The target is the core-binding (CB) domain-containing protein from Bacillus.

Target sequence: MIDLEYILGKAKLDLKNDITFKDMAAEWLDVYSNTDRKKISTVRVRKHEIGHLNTFFGYRKLKDITKKKMYQDAITSLKVDKKLSENTISGIHGTARMIFKRALEQDLIFVDPSVGLLICQKIRKQSKKSKMKK

Starting minibinder: MSEEEYGLELLRDLIEDVREDPERSEGAESLAQMVLDYYGDYFDEEGRRAFEAFINGEAESQEEKDEFLELLEDLYDEVERRRRRQ

Folding the sequences together gives this model.
């Protein structure tokens, strides 16, 4: 049993050496959607967030997405060029964090390029929702 | 995938969530924000306020939901019409 898991782990690493961001994100989404009975609307949000990330990194090999500046420039482009709201960008960043964390845990990358980037939070929406739920 | 194709998929997902969710979810509100981000320039001020009300968890009556759904369907048709013109 242990020997089989070791062998499969090595083969998986070798086969994933050239994995793209798009492929990693698709694998992550499949696992995410099957964990903890996520609502369809939540999975749809993650899907569309990945769509935005794929416009910057989709065809890049995961191992080549290593610099914080590359990631930071993509986030800046979402705000400046695509004019997305801070709430939308915060969601995109959170999903990117989960994808890169999984890649790091699988030894597909050595540095998570999304670590340390600060995104505005939607504080007022949370307060309003509490108020309306009397 | 082209931007129009992405936008149509986003709209379809939001329309389906609004039709099928008797209680509004945070997912549907997030999808609505994405629609507003992507297509905000398609709306006059009245349309923008309807989206903002939905996003903020307001407009909970069935009449208000039906009006929002009609707005979404109209947007879908306009986006599809413009896509055909290229």
């Amino acid at each position: 049993m242990i020997d089989l898991e070791y062998i499969l782990g090595k083969a998986k690493l070798d086969l994933k050496n050239d994995i793209t961001f798009k492929d990693m994100a698709a694998e992550w989404l499949d696992v995410y959607s099957n964990t903890d009975r996520k609502k369809i609307s939540t999975v749809r949000v993650r899907k569309h967030e990945i769509g935005h990330l794929n416009t910057f990194f989709g065809y890049r090999k995961l191992k080549d997405i290593t610099k914080k500046k590359m990631y930071q420039d993509a986030i800046t482009s979402l705000k400046v060029d695509k004019k997305l709201s801070e709430n939308t960008i915060s969601g995109i960043h959170g999903t990117a964090r989960m994808i890169f964390k999984r890649a790091l845990e699988q030894d597909l990358i050595f540095v998570d390029p999304s670590v340390g980037l600060l995104i505005c939070q939607k504080i007022r929406k949370q307060s309003k929702k509490s108020k309306m739920k009397k | 995938m082209s931007e129009e194709e992405y936008g149509l998929e986003l709209l379809r997902d939001l329309i389906e969530d609004v039709r099928e969710d008797p209680e509004r979810s945070e997912g549907a509100e997030s999808l609505a924000q994405m629609v507003l981000d992507y297509y905000g320039d398609y709306f006059d001020e009245e349309g923008r306020r309807a989206f903002e009300a939905f996003i903020n968890g307001e407009a909970e009556s069935q009449e208000e939901k039906d009006e929002f759904l009609e707005l979404l369907e109209d947007l879908y048709d306009e986006v599809e019409r413009r896509r055909r013109r290229q």

All structures and outcomes here come from computation, so they are plausible predictions that no measurement has confirmed.

What happens when the binder takes E29Y in helix 2 and E60Q in a loop?

The prediction is essentially unchanged. The model cannot place the binder reliably on the target with or without these mutations, so there are no contacts to compare. The starting design remains the parent, the best design so far, on which each new candidate is built.

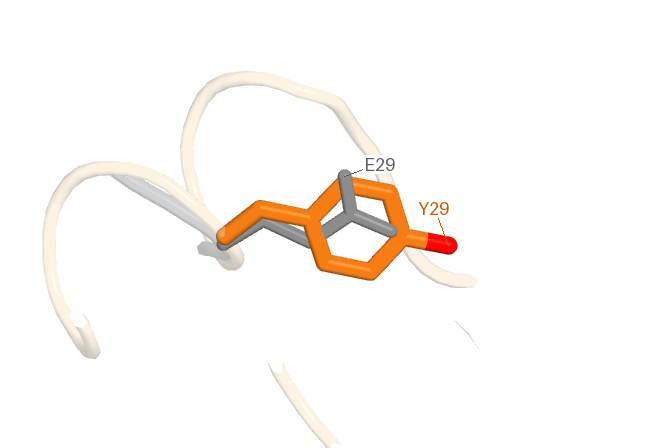
The E29Y site, with no target residue near enough to draw and the old binder overlaid on the new pose; close-ups show old side chains in gray, new ones in orange and target residues in blue. These views use one predicted model apiece and draw its polar contacts as dashes; the text follows the consensus of the predictions, so the two can differ.

What about L10V in helix 1, with D21E in a loop?

This pair is predicted to boost binding greatly, and both mutations pass into the new parent. The binder now has a well-defined pose, with V10 resting against the target's H48 and E21 just grazing its I40. The shorter valine may let helix 1 sit closer to the target, though the two mutations are not tested apart.

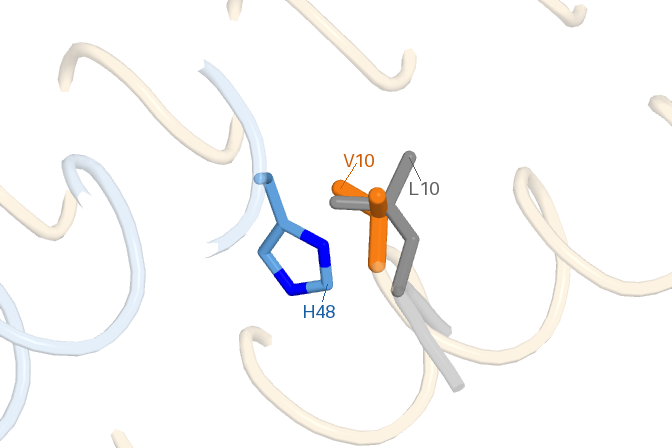
L10V beside the target's H48.

How does the binder respond to E16W in helix 1 and M34N in helix 2?

It falls far behind in the prediction. In the parent, E16 forms a salt bridge with the target's R44, and M34 lies against the target's H48 and E49. The candidate has no dependable pose. Tryptophan removes a complementary charge and asparagine replaces a long, nonpolar side chain with a short, polar one, so either could be responsible.

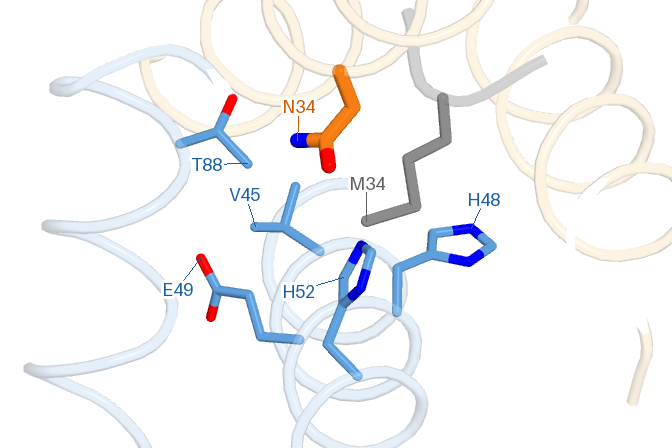
M34N among the target's V45, H48, E49, H52 and T88.

What do E9M and V10W, neighbors in helix 1, do together?

They are predicted to diminish binding sharply. The parent's E9 and V10 both lean on the target's H48, but the candidate cannot be placed with confidence. Tryptophan may be too bulky for the space valine occupies, although the lost charge at position 9 could also matter.

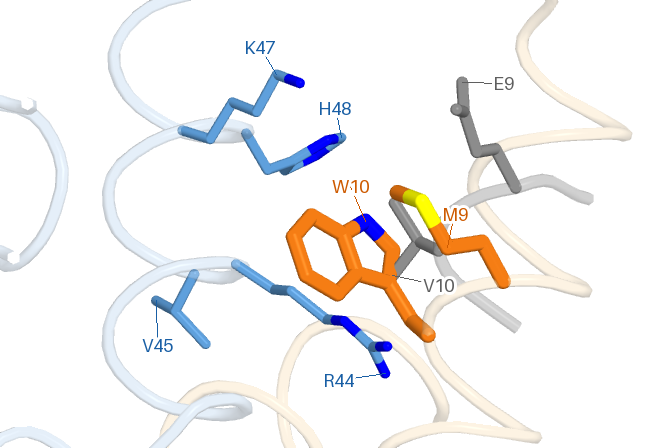
V10W and E9M near the target's R44, V45, K47 and H48.

How does a candidate with E3D, V10I and E21L fare?

It comes out far behind in the prediction, with no reliable pose. The parent's E3 and E21 only brush the target's K82 and I40, respectively, while V10 sits against its H48. Isoleucine adds just one carbon, which could matter in a tight fit, but the three mutations cannot be separated.

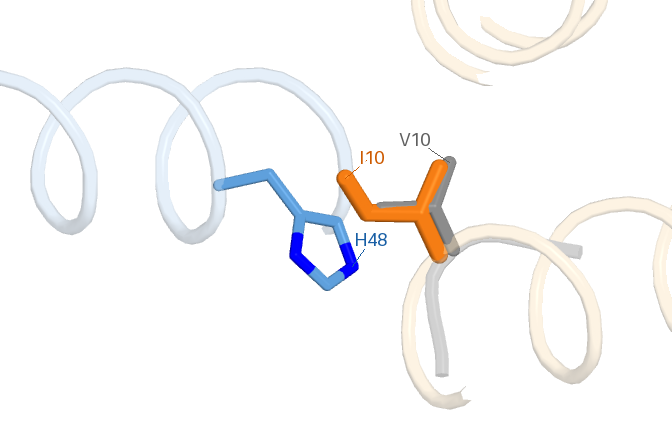
V10I next to the target's H48.

And if E3D is paired with D37N in helix 2?

Predicted binding drops steeply, and the pose becomes uncertain. The parent's D37 nestles against the target's L84 and S85, hydrogen bonding to the S85 backbone and to the S85 and T88 side chains. Asparagine has a similar shape but no charge, and swaps an acceptor oxygen for a donor group. That plausibly upsets the network, though shortening E3 near the target's K82 may contribute.

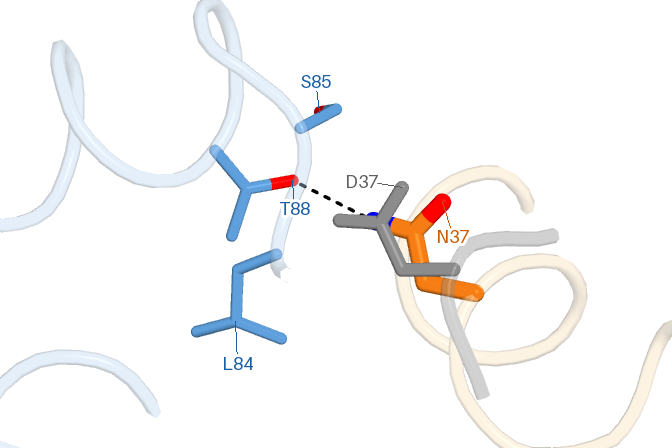
D37N with the target's L84, S85 and T88.

What comes of two isoleucines in helix 1, E9I and V10I?

The pair is predicted to diminish binding greatly. Both positions still touch the target's H48, and the binder's Q33 even gains contact with the target's S85. These contacts do not explain the decline, although V10I has now appeared in two poor candidates.

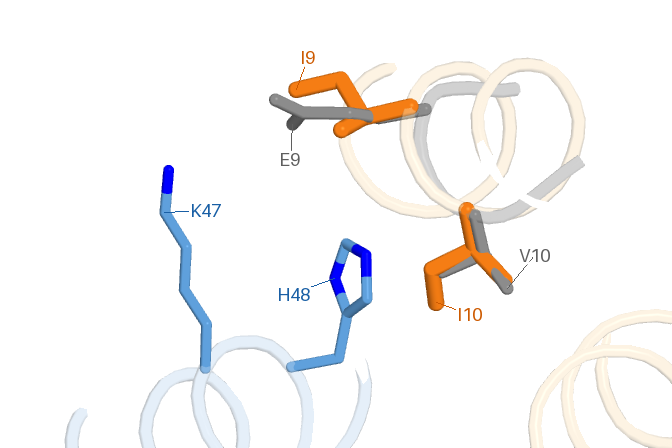
E9I and V10I beside the target's K47 and H48.

What is the effect of G27D and D37E, both in helix 2?

The candidate lands far behind in the prediction and has no trustworthy pose. The parent's G27 barely reaches the target's S41, T42 and V45, and a side chain there might crowd them. Glutamate keeps the charge of D37 but may overshoot its hydrogen-bond partners, the target's S85 and T88.

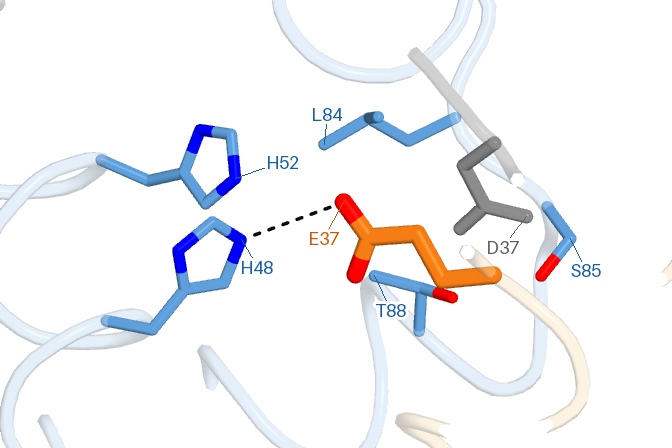
D37E among the target's H48, H52, L84, S85 and T88.

Where do V10F and D37L leave the design?

They leave it far behind in the prediction, and in a different pose. F10 spreads over the target's R44, V45 and H48, where valine touched only H48. L37 cannot make aspartate's hydrogen bonds and only skims the target's H48, H52, L84 and T88. The wider nonpolar contact apparently fails to compensate, or itself pushes the binder out of place.

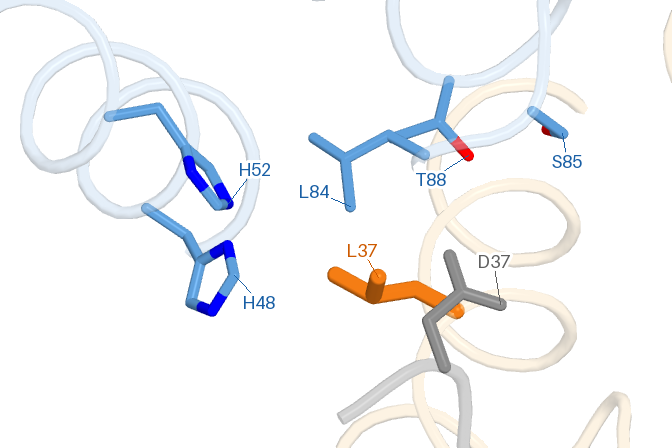
D37L near the target's H48, H52, L84, S85 and T88.

What follows from D17T in helix 1 and S30Y in helix 2?

Together they are predicted to diminish binding by a wide margin. T17 touches the target's S41 and hydrogen bonds to its R44, both of which D17 barely reached. Y30 keeps serine's contact with the target's V45 and adds hydrogen bonds to its E49 and the backbone of N87 and T88.

The pose shifts, however. The binder's E20 and E21 gain polar contacts, but its Q33 loses the target's N87 and its Y38 loses the target's L84. The new bonds may come at the expense of how helix 2 is seated.

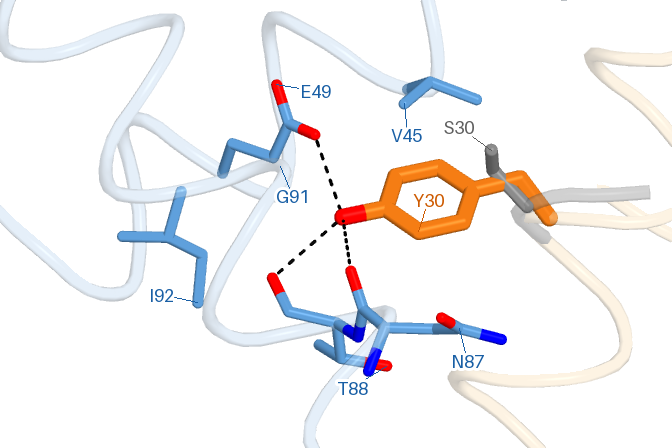
S30Y with the target's V45, E49, N87, T88 and G91.

How do L36F, E60K and D77E affect the prediction?

They leave it about level, and the parent stays. These positions, in helix 2, a loop and helix 4, make no consistent contact with the target before or after, which probably explains why even a charge reversal passes unnoticed.

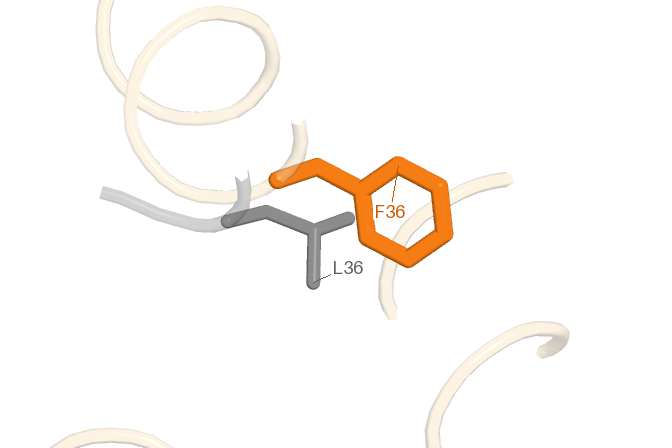
The L36F site, with no target residue close enough to show.

What happens with E3A, D13N and E16D, all in helix 1?

Binding is predicted to diminish severely, and no firm pose remains. The parent's D13 and E16 both form salt bridges with the target's R44, and D13 also hydrogen bonds to its H48. Neutralizing one acid and shortening the other probably loosens that hold, while E3A removes another negative charge near the target's K82.

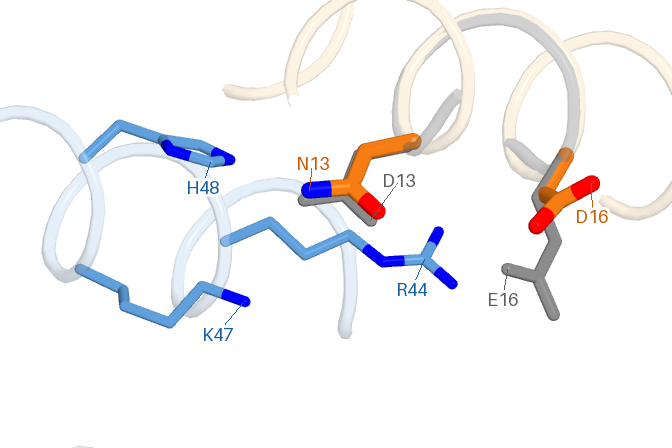
D13N and E16D by the target's R44, K47 and H48, with the candidate overlaid on the parent's pose.

What about Y6M in helix 1, S30R in helix 2 and D77E in helix 4?

This candidate comes out ahead in the prediction and becomes the parent, with all three mutations. Y6 touched the target's H48 and H52 and hydrogen bonded to the H48 backbone, whereas the flexible M6 lies across G51, H52 and T55. R30 keeps the contact with the target's V45 and adds a salt bridge to its E49, despite the like-charged R46 nearby.

As the pose shifts, the binder's D17 meets the target's S41 and its Q33 loses the target's N87. E77 makes no steady contact, so the gain probably comes from M6, R30 or both.

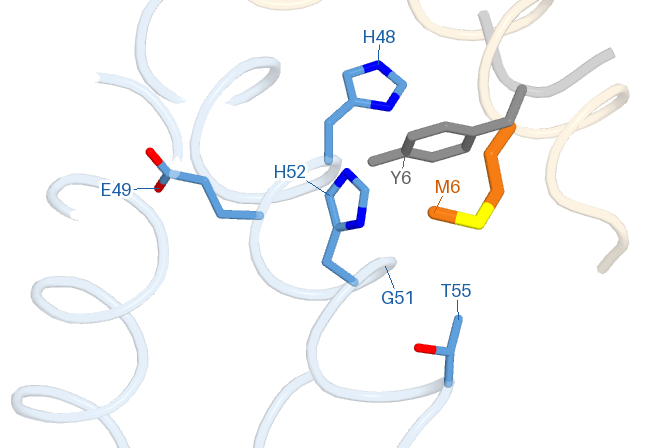
Y6M among the target's H48, E49, G51, H52 and T55.

What does L8I in helix 1 do alongside L36F in helix 2?

The combination is predicted to boost binding, and both mutations join the parent. Neither position touches the target consistently, before or after. Elsewhere, the binder's E3 settles against the target's K82 while its D17 leaves the target's S41. An adjustment within the binder's own fold is possible, but the contacts give no clear explanation.

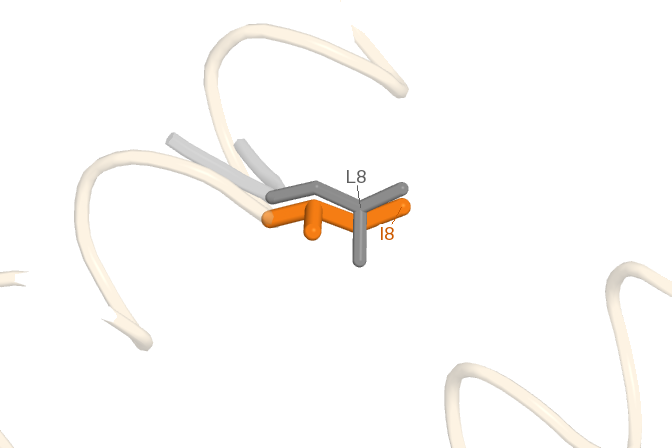
The L8I site, with no target residue within drawing range.

How does the new parent respond to M6T and D37L?

The result is far behind in the prediction, with no credible pose. Threonine is probably too short to cover the target's G51, H52 and T55 as methionine does, and leucine cannot reproduce the hydrogen bonds to its S85 and T88. Every candidate that replaces D37 has fared poorly, though always with another mutation present.

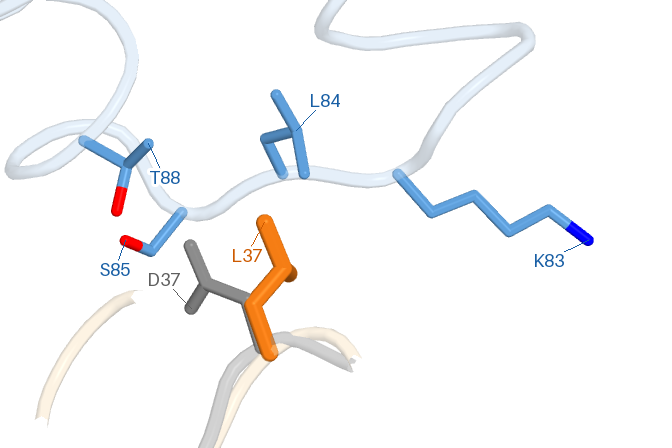
D37L by the target's K83, L84, S85 and T88, with the candidate overlaid on the parent's pose.

What is the result of S25Q in a loop and R30Y in helix 2?

Predicted binding falls a long way. Q25 loses serine's hydrogen bond to the target's S41. Y30 trades the salt bridge with the target's E49 for hydrogen bonds to that residue and to the backbone of N87, T88 and G91. The binder's L31 loses the target's R44, while its R24 moves against I40 and S41, near the like charge of R44. Both candidates with Y30 add hydrogen bonds yet fall behind, suggesting that the ring fits at a cost to its neighbors.

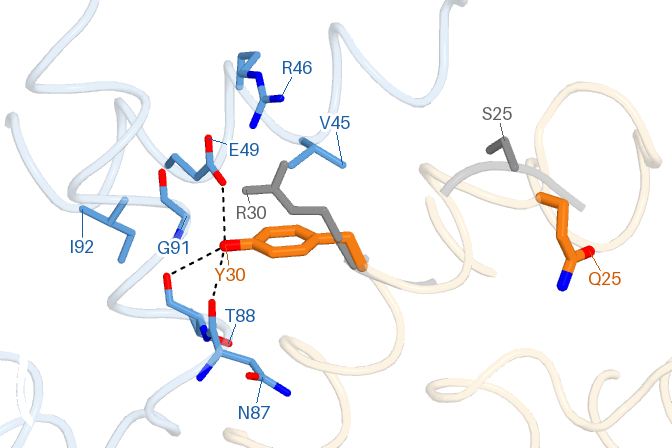
R30Y and S25Q, shown with the target's V45, R46, E49, N87, T88 and G91.

What do A28S in helix 2 and K65R and R85Q in helix 4 bring?

They make no appreciable difference to the prediction and are not kept. S28 grazes the target's S41 as alanine did, and the helix 4 positions have no steady target contact. The binder's D17 and M34 pick up the target's S41 and T88, respectively, while its E3 loses K82, apparently an even exchange.

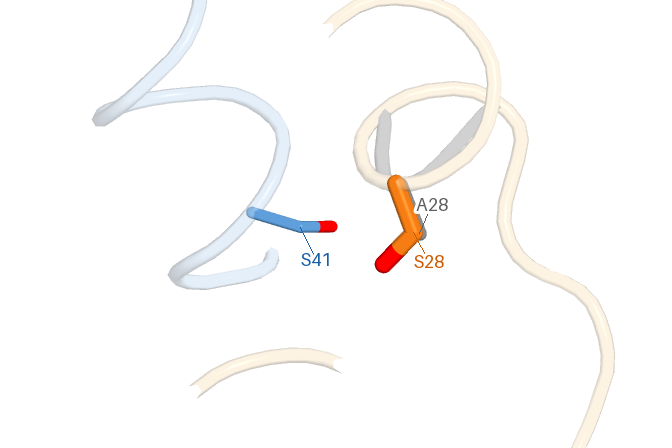
A28S beside the target's S41.

How do E16D in helix 1 and L31E in helix 2 play out?

The candidate is roughly tied in the prediction, so the parent stands. D16 loses the salt bridge to the target's R44, and E31 keeps leucine's contact with the target's V45 but not with R44. In a shifted pose, the binder's D17 and E21 engage the target's S41, and E21 also meets its K39, which may offset the losses. The E16 salt bridge therefore seems dispensable in this setting.

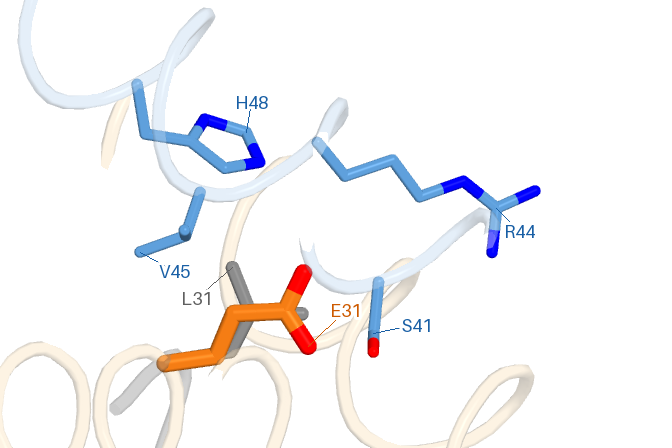
L31E near the target's S41, R44, V45 and H48.

What happens with D17Y in helix 1 and L31V in helix 2?

They are predicted to diminish binding heavily, leaving no reliable pose. In the parent, D17 forms a salt bridge with the target's R44, and L31 rests on its R44 and V45. Tyrosine exchanges that charge for bulk, and valine may fall short of V45, which both leucine and glutamate reach. Either could account for the loss.

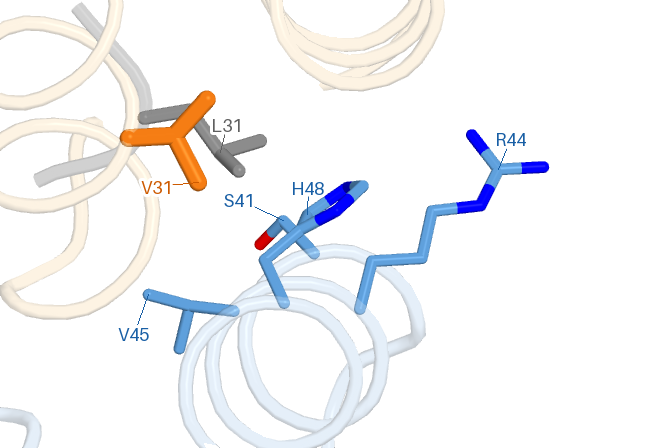
L31V with the target's S41, R44, V45 and H48.

Which design is best overall?

It is the parent carrying Y6M, L8I, L10V, D21E, S30R, L36F and D77E. It comes out far ahead of the starting design in the prediction, with a confidently modelled interface.

Its sequence: MSEEEMGIEVLRDLIEDVREEPERSEGAERLAQMVFDYYGDYFDEEGRRAFEAFINGEAESQEEKDEFLELLEDLYEEVERRRRRQ

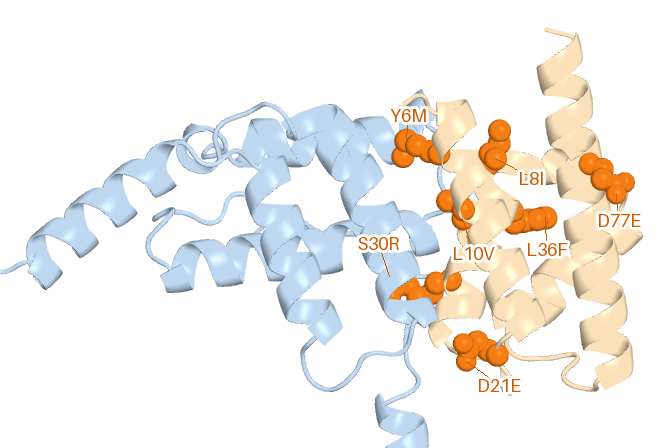
The whole complex, with the target in pale blue, the binder in pale orange and side chains that differ from the start as orange spheres.

What does this target want from a binder?

The predictions favor an interface carried by helices 1 and 2, though every candidate combines mutations, so individual preferences are inferences. On helix 1, they favor acids at 13, 16 and 17 around the target's R44, with D13 also engaging its K47 and H48. A compact valine at 10 suits the target's H48, methionine at 6 covers its G51, H52 and T55, and glutamate at 3 meets its K82.

On helix 2, they favor aspartate at 37 for hydrogen bonds to the target's S85 and T88, and arginine at 30 opposite its E49. The binder's L31, M34 and Y38 supply packing along the target's V45, H48, H52 and L84, while its S25 and Q33 hydrogen bond to the target's S41 and S85.

The predictions argue against anything larger than valine at 10, any of the tested replacements for D37, tyrosine at 30, and neutralizing the acids that face the target's R44. Extra contacts appear to be worth little when they disturb how the two helices sit.